Designing a minibinder against a bacterial aminomethyltransferase folate-binding domain-containing protein

Target sequence: MAEIKRESPVRFPVSPKQNEVRDNWTVALEYDDEGPGPWLVDLAHKIRWDLQDSGIGDLTVGELAVPSDPGACTFADNTLVNRMNRTQASIYHLGEATFALPDATGYTDVSETTVFVALFGPGSFRVAEKLTNLDFMDPGKAAPFLLQGPVCHVPCQVVILEKTADGNGGFLLTCSRGYGDSMVHAILEAGAEFGLRPAGENRFNNWIQGL

Starting minibinder, 94 residues: SEEEEEERLREEIYEAAEDLLEERGLDDLDVDELLYHAENILQGAKVEGKKLGDLTEDEIEDYYDDYFEFYQDDIIEELYDVVLEALLRVAENN

Computed backbone of the complex, before any changes:
Amino acid sequence: MAEIKRESPVRFPVSPKQNEVRDNWTVALEYDDEGPGPWLVDLAHKIRWDLQDSGIGDLTVGELAVPSDPGACTFADNTLVNRMNRTQASIYHLGEATFALPDATGYTDVSETTVFVALFGPGSFRVAEKLTNLDFMDPGKAAPFLLQGPVCHVPCQVVILEKTADGNGGFLLTCSRGYGDSMVHAILEAGAEFGLRPAGENRFNNWIQGL
Amino acid sequence: SEEEEEERLREEIYEAAEDLLEERGLDDLDVDELLYHAENILQGAKVEGKKLGDLTEDEIEDYYDDYFEFYQDDIIEELYDVVLEALLRVAENN
Repeated sequence: MAEIKRESPVRFPVSPKQNEVRDNWTVALEYDDEGPGPWLVDLAHKIRWDLQDSGIGDLTVGELAVPSDPGACTFADNTLVNRMNRTQASIYHLGEATFALPDATGYTDVSETTVFVALFGPGSFRVAEKLTNLDFMDPGKAAPFLLQGPVCHVPCQVVILEKTADGNGGFLLTCSRGYGDSMVHAILEAGAEFGLRPAGENRFNNWIQGL
Repeated sequence: SEEEEEERLREEIYEAAEDLLEERGLDDLDVDELLYHAENILQGAKVEGKKLGDLTEDEIEDYYDDYFEFYQDDIIEELYDVVLEALLRVAENN
């Protein structure tokens, strides 16, 4: 039997210079001309879970506490736990390690059903300003934090991972996989004036390691 | 099965949302977006042991309010009103 290929809902208009197969995903590691930023990186291959529980605030994901307040994030060991509301959290595994879905009630693996991208580097928040009214620069919030709301008229989770004093930074975005083509097209179109280009996982990893 | 019941409920919500969007002249809005919100609201109830048909109108409104408290809406309030009304219509039929 041939292995089942896992297909990203994200399709860039350029092909990667280097890629590899990892856990049946084709992972773009690098593109020929990624420019000086900002960068858009497809992260469909990263493991993502949804956790729902009536007592969610008392739970841990591995050793990571679920944050006590909606909009808050716990980030350690390349894993984000993002509190969405009174009963729900999202989990993003940003490293290369694999994780089995916990054998506990309330976990759902949403990796196959969602778009997952990073947008970071110089000008990234200016690109976002063309796409959403979510307040990336809220002075009451320090990265990491979660915003939920429309981006390009699509319900999204947005985790701000970097926020600098001069209004730059970087963020993760997820939405239902059915919006993959329209979301990526809108982002690339909005970012063209700022030099936004697709980039591979190598650039994403370099960014995350510097946080 | 529980999976078959959930799929039937999803289809009922989808149909109610489609009808409401047509009735209100909002049929350029994405029904899948409405379904996304409705399903999240219902999952909040489900983890507390409640099915849509067991909820009163006030309870549905409470779960709706809890969900949207932490979801920023900067675009169209009519979208959110359709979500609530779709849930209420489906609850009456269950």

The site on the target combines strands and loops. One part is largely polar and includes Gln52, Asp53, Asn85, Arg86 and Thr87. Another runs through Gln148, Gly149, Pro150 and Pro155, with Asn133 and Leu134 in a loop nearby. The starting binder met this surface mainly with its second and third helices and the loop that follows them. All structures and binding outcomes described here are computational estimates, and none was measured in an experiment.

Each mutant was made from, and compared with, the parent sequence, meaning the best design up to that point. Substitutions always refer to the binder.

Mutant 1. N40E+D66Y was strongly disfavored by the calculation. In the starting design, Asn40 on helix 2 hydrogen-bonded to target Gln88, and Asp66 on helix 3 formed a salt bridge with target Arg86. The mutant could not be placed on the target with any confidence. Tyrosine cannot supply the negative charge for that salt bridge, and glutamate is longer than asparagine and charged, so either substitution could have been responsible. Neither was kept.

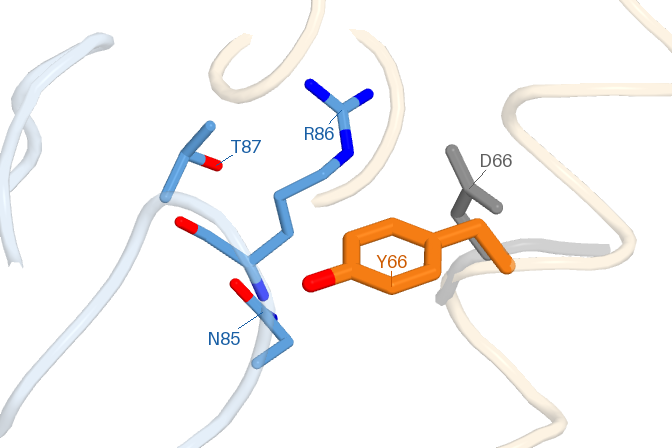
D66Y near target Asn85, Arg86 and Thr87, with the mutant laid onto the parent's pose; the old side chain is gray, the new one orange and the target residues blue. Throughout, dashed lines are the polar contacts of just the one model drawn; a bond that most other predictions lack is treated as absent in the text.

Mutant 2. E6R+F70N was predicted to strengthen binding. Position 6, on helix 1, had no consistent contact with the target as either residue. On helix 3, Phe70 had rested against target Pro70 and Asn85 and made a backbone hydrogen bond with Gln148. Asn70 kept the Pro70 contact and the hydrogen bond but no longer reached Asn85. Meanwhile, binder Glu48 gained contact with target Thr87, and binder Asp66 packed against Arg86. A smaller, polar residue may have let the helices settle better, although the charge reversal at position 6 could also have contributed. Both substitutions entered the parent sequence.

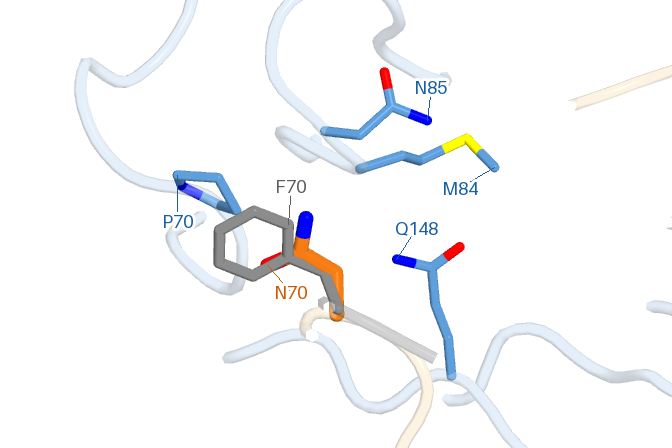
F70N with target Pro70, Met84, Asn85 and Gln148.

Mutant 3. The calculation disfavored V47A. Val47, on helix 2, nestled among target Gln52, Asp53, Ser54 and Thr87, whereas alanine reached only Gln52. Even polar residues offer carbon atoms to pack against, and valine's branched side chain appears to fill the space between these ones in a way that a lone methyl group cannot. Valine stayed.

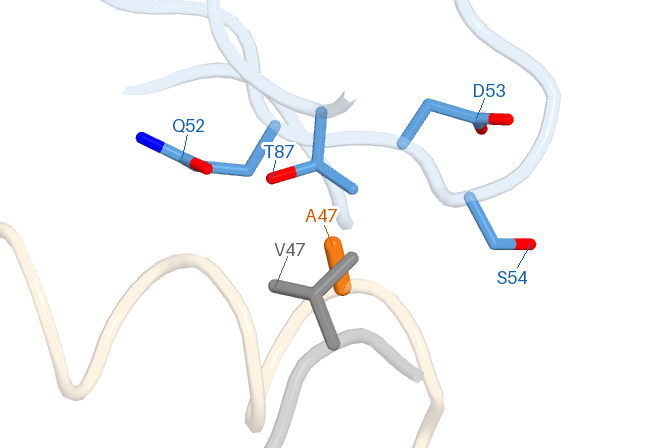
V47A with target Gln52, Asp53, Ser54 and Thr87.

Mutant 4. V47Y+D73I was predicted to weaken binding greatly. It placed a large aromatic ring where binder Val47 had sat, and a hydrophobic side chain in the loop where Asp73 had leaned on target Pro150. No reliable bound arrangement emerged. Crowding around position 47 was a plausible cause, as was a change in the loop's shape, but this mutant could not distinguish them. The parent was unchanged.

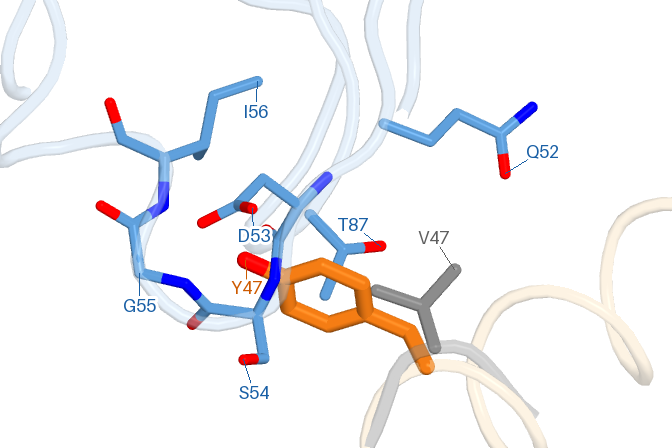
V47Y, laid onto the parent's pose, with target Gln52, Asp53, Ser54, Gly55, Ile56 and Thr87.

Mutant 5. Predicted binding weakened with D66Q. Binder Asp66 had lain against target Arg86. Glutamine kept that contact, added one with Asn85 and hydrogen-bonded to the Arg86 backbone. Elsewhere, however, binder Gln43 lost its hydrogen bond to Gln52, Val47 came away from Ser54, and Asn70 lost its backbone hydrogen bond with Gln148. The longer, neutral side chain seems to have gained locally at the expense of the wider fit, while also giving up a negative charge beside an arginine. Aspartate was retained.

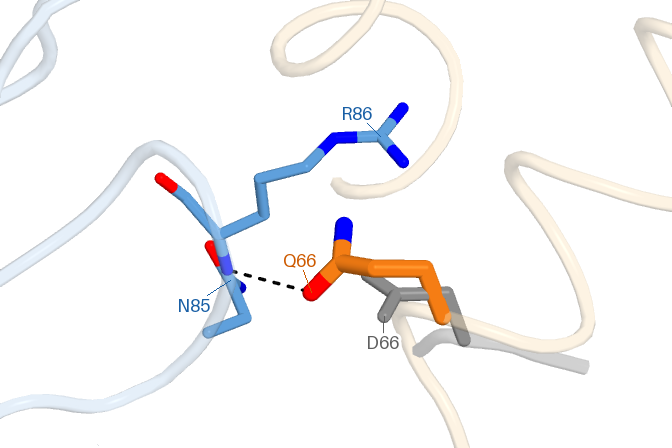
D66Q with target Asn85 and Arg86.

Mutant 6. G44M was favored by the calculation. Gly44, on helix 2, had only grazed target Thr87. Methionine reached across to pack against Asn85, and binder Tyr63 gained a hydrogen bond to Arg86. A flexible, nonpolar side chain probably filled space that glycine had left empty, and methionine is also generally more comfortable in a helix. This mutant became the parent sequence.

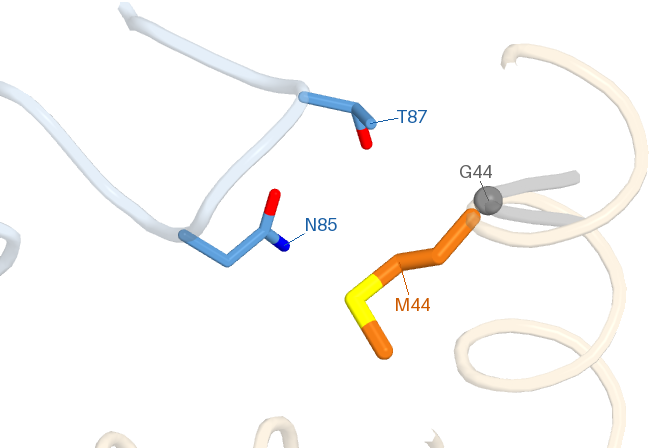
G44M with target Asn85 and Thr87.

Mutant 7. For Q43F+D73I, the calculation predicted much weaker binding. Gln43, on helix 2, had both packed against and hydrogen-bonded to target Gln52, and a phenylalanine side chain cannot make that bond. Binder Asp73 had again been touching Pro150. The model found no convincing complex, and the pair was dropped. D73I had now appeared in two strongly disfavored mutants, which made it suspect, but each time its partner substitution offered an explanation too.

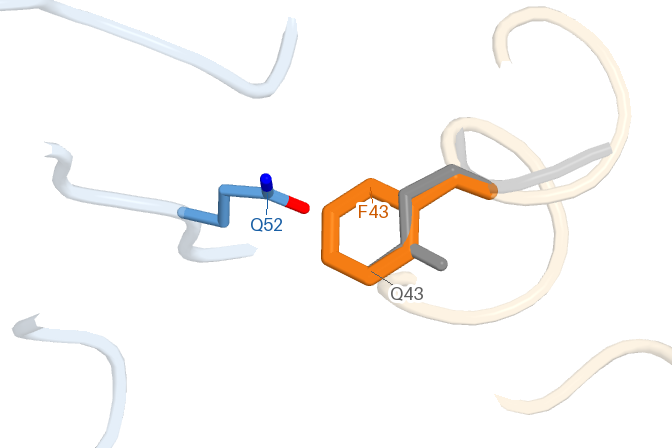
Q43F beside target Gln52, with the mutant laid onto the parent's pose.

Mutant 8. Y36R+Y71M was heavily disfavored. Binder Tyr36, on helix 2, had packed against target Pro155, while Tyr71, in the loop after helix 3, covered Gln148, Gly149, Pro150 and Pro155. With both replaced, the binder's placement became uncertain. Aromatic faces pack well against proline rings and the exposed backbone at glycine, so flexible side chains may have been poor substitutes here. The separate cost of each was unknown, and both tyrosines remained in the parent.

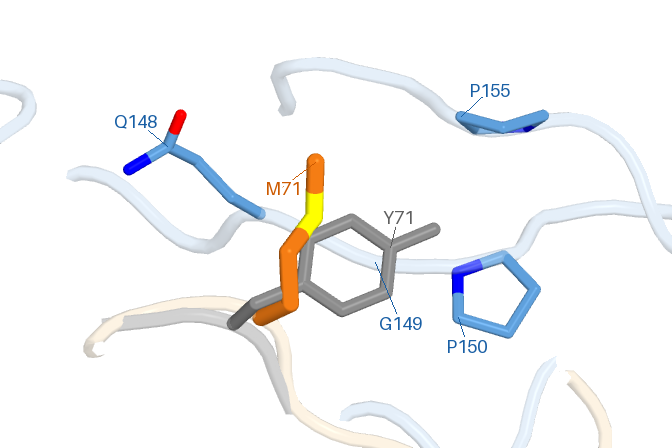
Y71M with target Gln148, Gly149, Pro150 and Pro155.

Mutant 9. D62E left predicted binding essentially unchanged. Asp62, on helix 3, had made no lasting contact with the target, and the extra methylene of glutamate let it form a salt bridge with Arg86. At the same time, binder Tyr71 lost contact with target Pro155. The two effects may have offset each other, or Arg86 may have had little to gain from another acid with binder Glu48 and Asp66 already nearby. The substitution was not adopted.

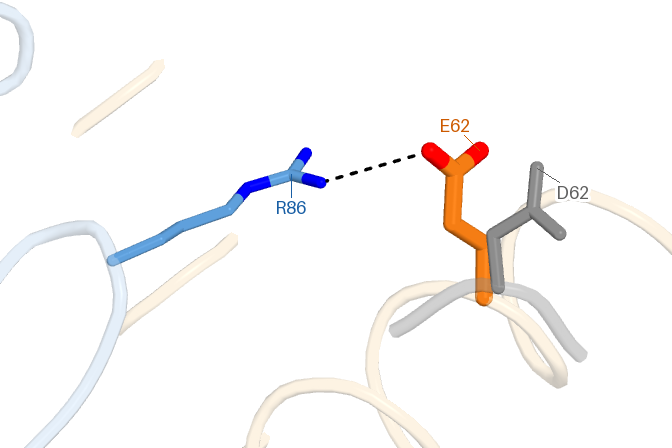
D62E with target Arg86.

Mutant 10. I75L was predicted to weaken binding sharply. Although this loop position had touched target His153 in the starting design, it had no persistent target contact in either the current parent or the mutant. Yet the binder shifted, losing the hydrogen bond from its Tyr63 to Arg86, the backbone hydrogen bond between Asn70 and Gln148, and the packing of Tyr71 on Pro155. Direct contacts at position 75 do not explain this. Isoleucine branches closer to the backbone than leucine and may have helped hold the loop in shape. It stayed in place.

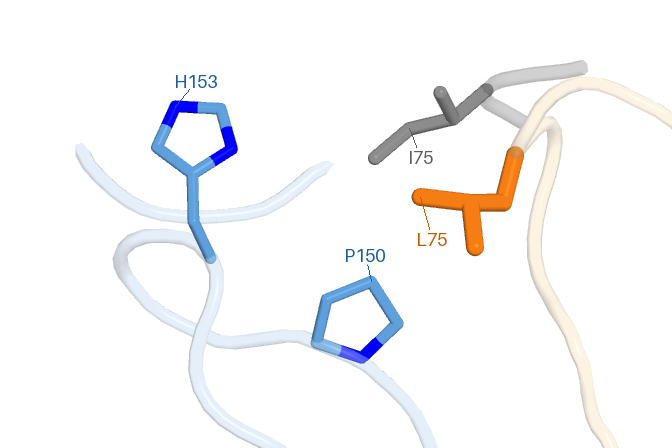
I75L with target Pro150 and His153.

Mutant 11. The pair M44S+Y71W was disfavored by the calculation. Serine traded binder Met44's packing on target Asn85 for a hydrogen bond to Thr87. Tryptophan kept Tyr71's contacts with Gln148, Gly149 and Pro155, but not with Pro150. Binder Asp73 also left Pro150, and Tyr63 lost its hydrogen bond to Arg86. With packing lost in both parts of the site, the result could not be assigned to either substitution from this mutant alone. The parent stood.

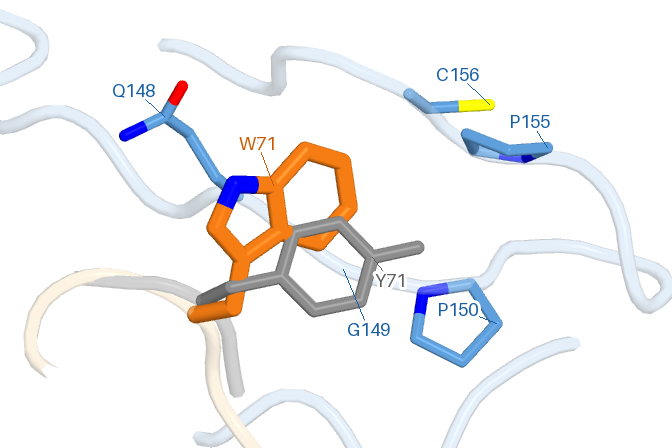
Y71W with target Gln148, Gly149, Pro150, Pro155 and Cys156.

Mutant 12. Y63N brought a large drop in predicted binding. Tyr63, on helix 3, had lain against target Arg86 and hydrogen-bonded to it. The much shorter asparagine only brushed Gln52 and Thr87, and the binder moved. Its Asp66 gained a hydrogen bond to the Arg86 backbone and its Asn70 reached Asn85, but helix 2 lost the bond from Gln43 to Gln52 and the packing of Met44 on Asn85 and Val47 on Ser54. The tyrosine ring, well suited to lying alongside an arginine, probably helped position both helices. It was kept.

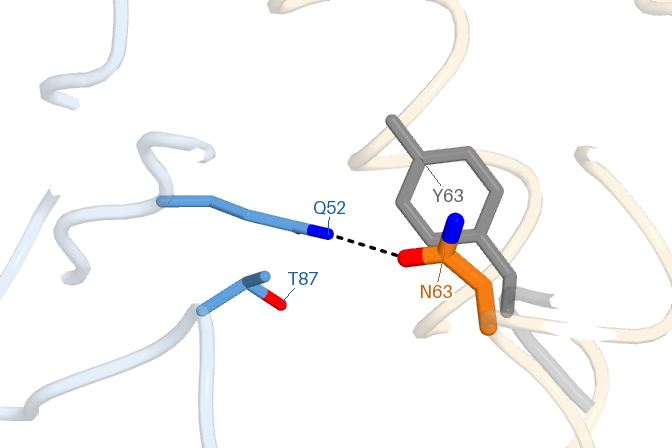
Y63N with target Gln52 and Thr87, with the parent binder laid onto the new pose.

Mutant 13. On its own, Y71W was predicted to strengthen binding. Tryptophan again covered target Gln148, Gly149 and Pro155 without tyrosine's contact to Pro150. Binder Met44 now also touched Thr87, and Asn70 reached Asn85, although Tyr63 lost its hydrogen bond to Arg86. The broader indole ring may suit this glycine- and proline-rich surface better. Since mutant 11 came from the same parent, its setback could now be traced to M44S, at least in the presence of Trp71, suggesting that serine's hydrogen bond had not made up for methionine's bulk. Y71W was carried forward.

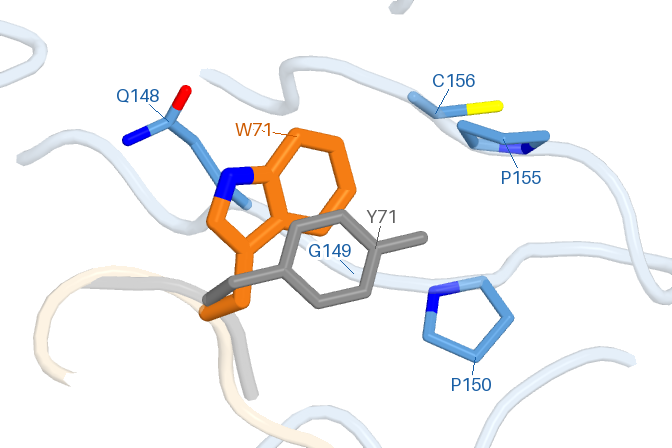
Y71W with target Gln148, Gly149, Pro150, Pro155 and Cys156.

Mutant 14. The calculation strongly disfavored M44L+Y80T. Binder Met44 had packed against target Asn85 and Thr87, which leucine only skimmed. On helix 4, Tyr80 had a faint contact with Pro150 that threonine did not maintain. Binder Gln72 and Asp74 gained contacts with Leu147 and Asn133, respectively, but Glu48 left Thr87, Tyr63 left Arg86, and Asn70 lost its backbone hydrogen bond with Gln148. Leucine may lack methionine's reach, and threonine may have unsettled helix 4; the two effects were not separated. Neither substitution was retained.

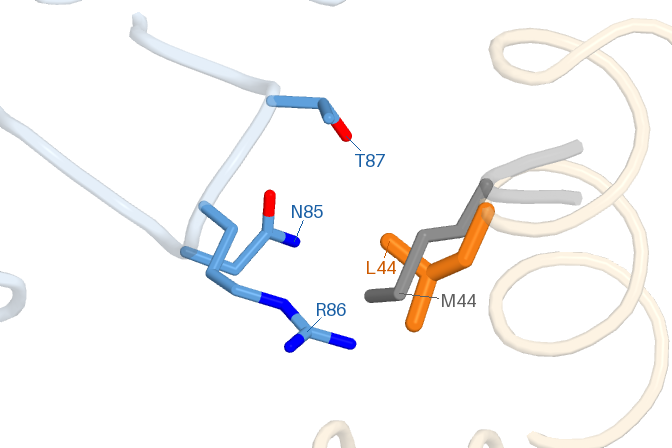
M44L with target Asn85, Arg86 and Thr87.

Mutant 15. Predicted binding grew stronger with Y64A. Neither residue at this helix 3 position made regular contact with the target, so the effect was presumably indirect. Binder Met44 gained packing on Arg86, Trp71 on Pro150 and Asp74 on Asn133, while Glu33 lost its contact with Pro155. Replacing a bulky ring with helix-friendly alanine may have let the binder's helices adjust. This became the new parent sequence.

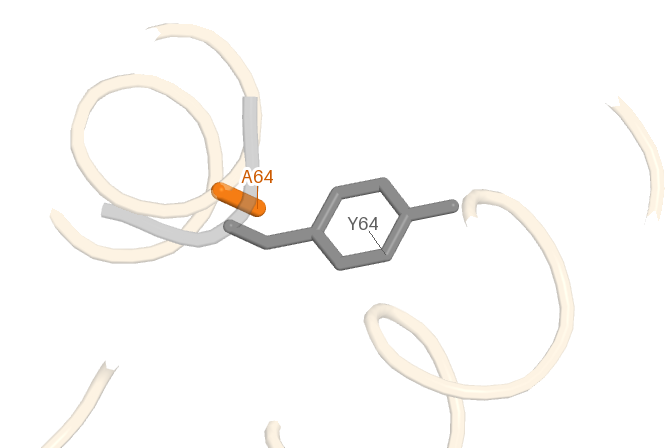
Y64A, with no target residue close enough to be drawn.

Mutant 16. V47Y alone was predicted to weaken binding severely. In place of binder Val47's packing among target Gln52, Asp53, Ser54 and Thr87, there was no dependable complex at all. Tyrosine at this position could therefore have been enough to account for mutant 4, though that had an earlier parent. Taken with V47A, the result suggested a space of limited size, underfilled by alanine and overfilled by tyrosine. Valine remained.

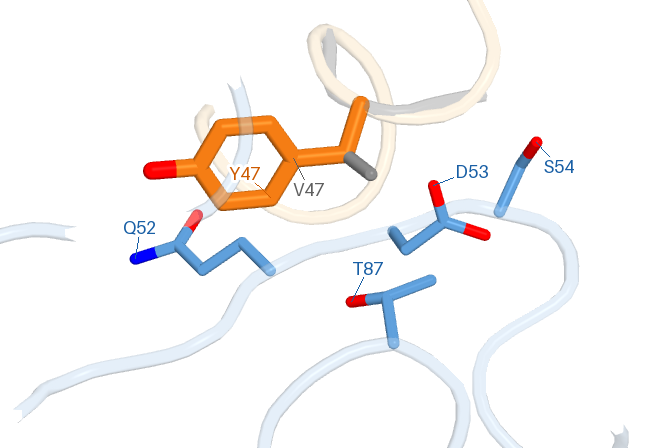
V47Y, laid onto the parent's pose, with target Gln52, Asp53, Ser54 and Thr87.

Mutant 17. D74Y was disfavored by the calculation. Asp74, in the binder's loop, had packed against target Asn133 and hydrogen-bonded to it. Tyrosine lost that bond and made only glancing contact with Asn133 and Pro150. A short hydrogen-bond acceptor apparently suited this spot better than a large ring, and aspartate was kept.

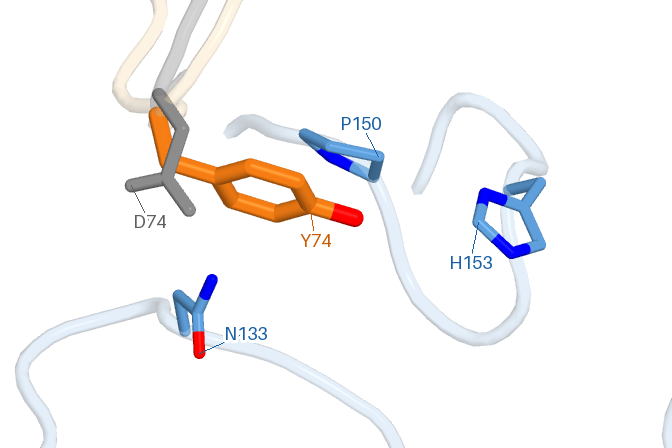
D74Y with target Asn133, Pro150 and His153.

The best design overall was mutant 15, which carried E6R+G44M+Y64A+F70N+Y71W relative to the start. It was predicted to bind far more strongly than the starting design, and its interface was modelled with confidence.

Final sequence: SEEEERERLREEIYEAAEDLLEERGLDDLDVDELLYHAENILQMAKVEGKKLGDLTEDEIEDYADDYFENWQDDIIEELYDVVLEALLRVAENN

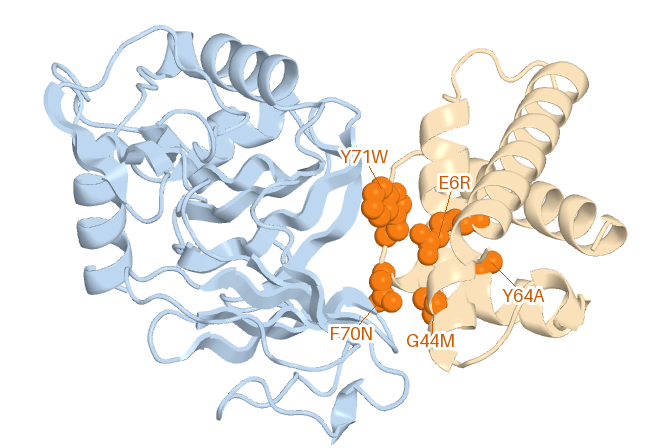
The whole final complex, with the target in pale blue, the binder in pale orange and the side chains that differ from the start as orange spheres.

On the polar part of this target, the predictions favored side chains of carefully matched size. Binder position 47 did best with a compact, branched valine among target Gln52, Asp53, Ser54 and Thr87, and position 44 with a long, flexible methionine across Asn85, Arg86 and Thr87. Target Arg86 was held by the ring of binder Tyr63 and by salt bridges from Glu48 and Asp66, while binder Gln43 hydrogen-bonded to Gln52.

On the proline-rich part, the predictions favored a broad aromatic side chain at binder position 71, with tryptophan covering target Gln148, Gly149, Pro150 and Pro155, and binder Tyr36 also resting on Pro155. Binder Asn70 and Gln72 made backbone hydrogen bonds with Gln148, Gln72 also reached Leu134 and Asp135, Asp73 lay against Pro150, and a short, polar Asp74 paired with Asn133. Away from the target, alanine was preferred to tyrosine at position 64, and isoleucine to leucine at 75.

The calculations argued against alanine or tyrosine at binder position 47, serine at 44, losing the ring at 63, swapping the acid at 66 for glutamine, and putting a bulky ring at 74. An added hydrogen bond or salt bridge was not enough in itself: the favored mutants were those that gained packing while preserving most of the fit across both parts of the site.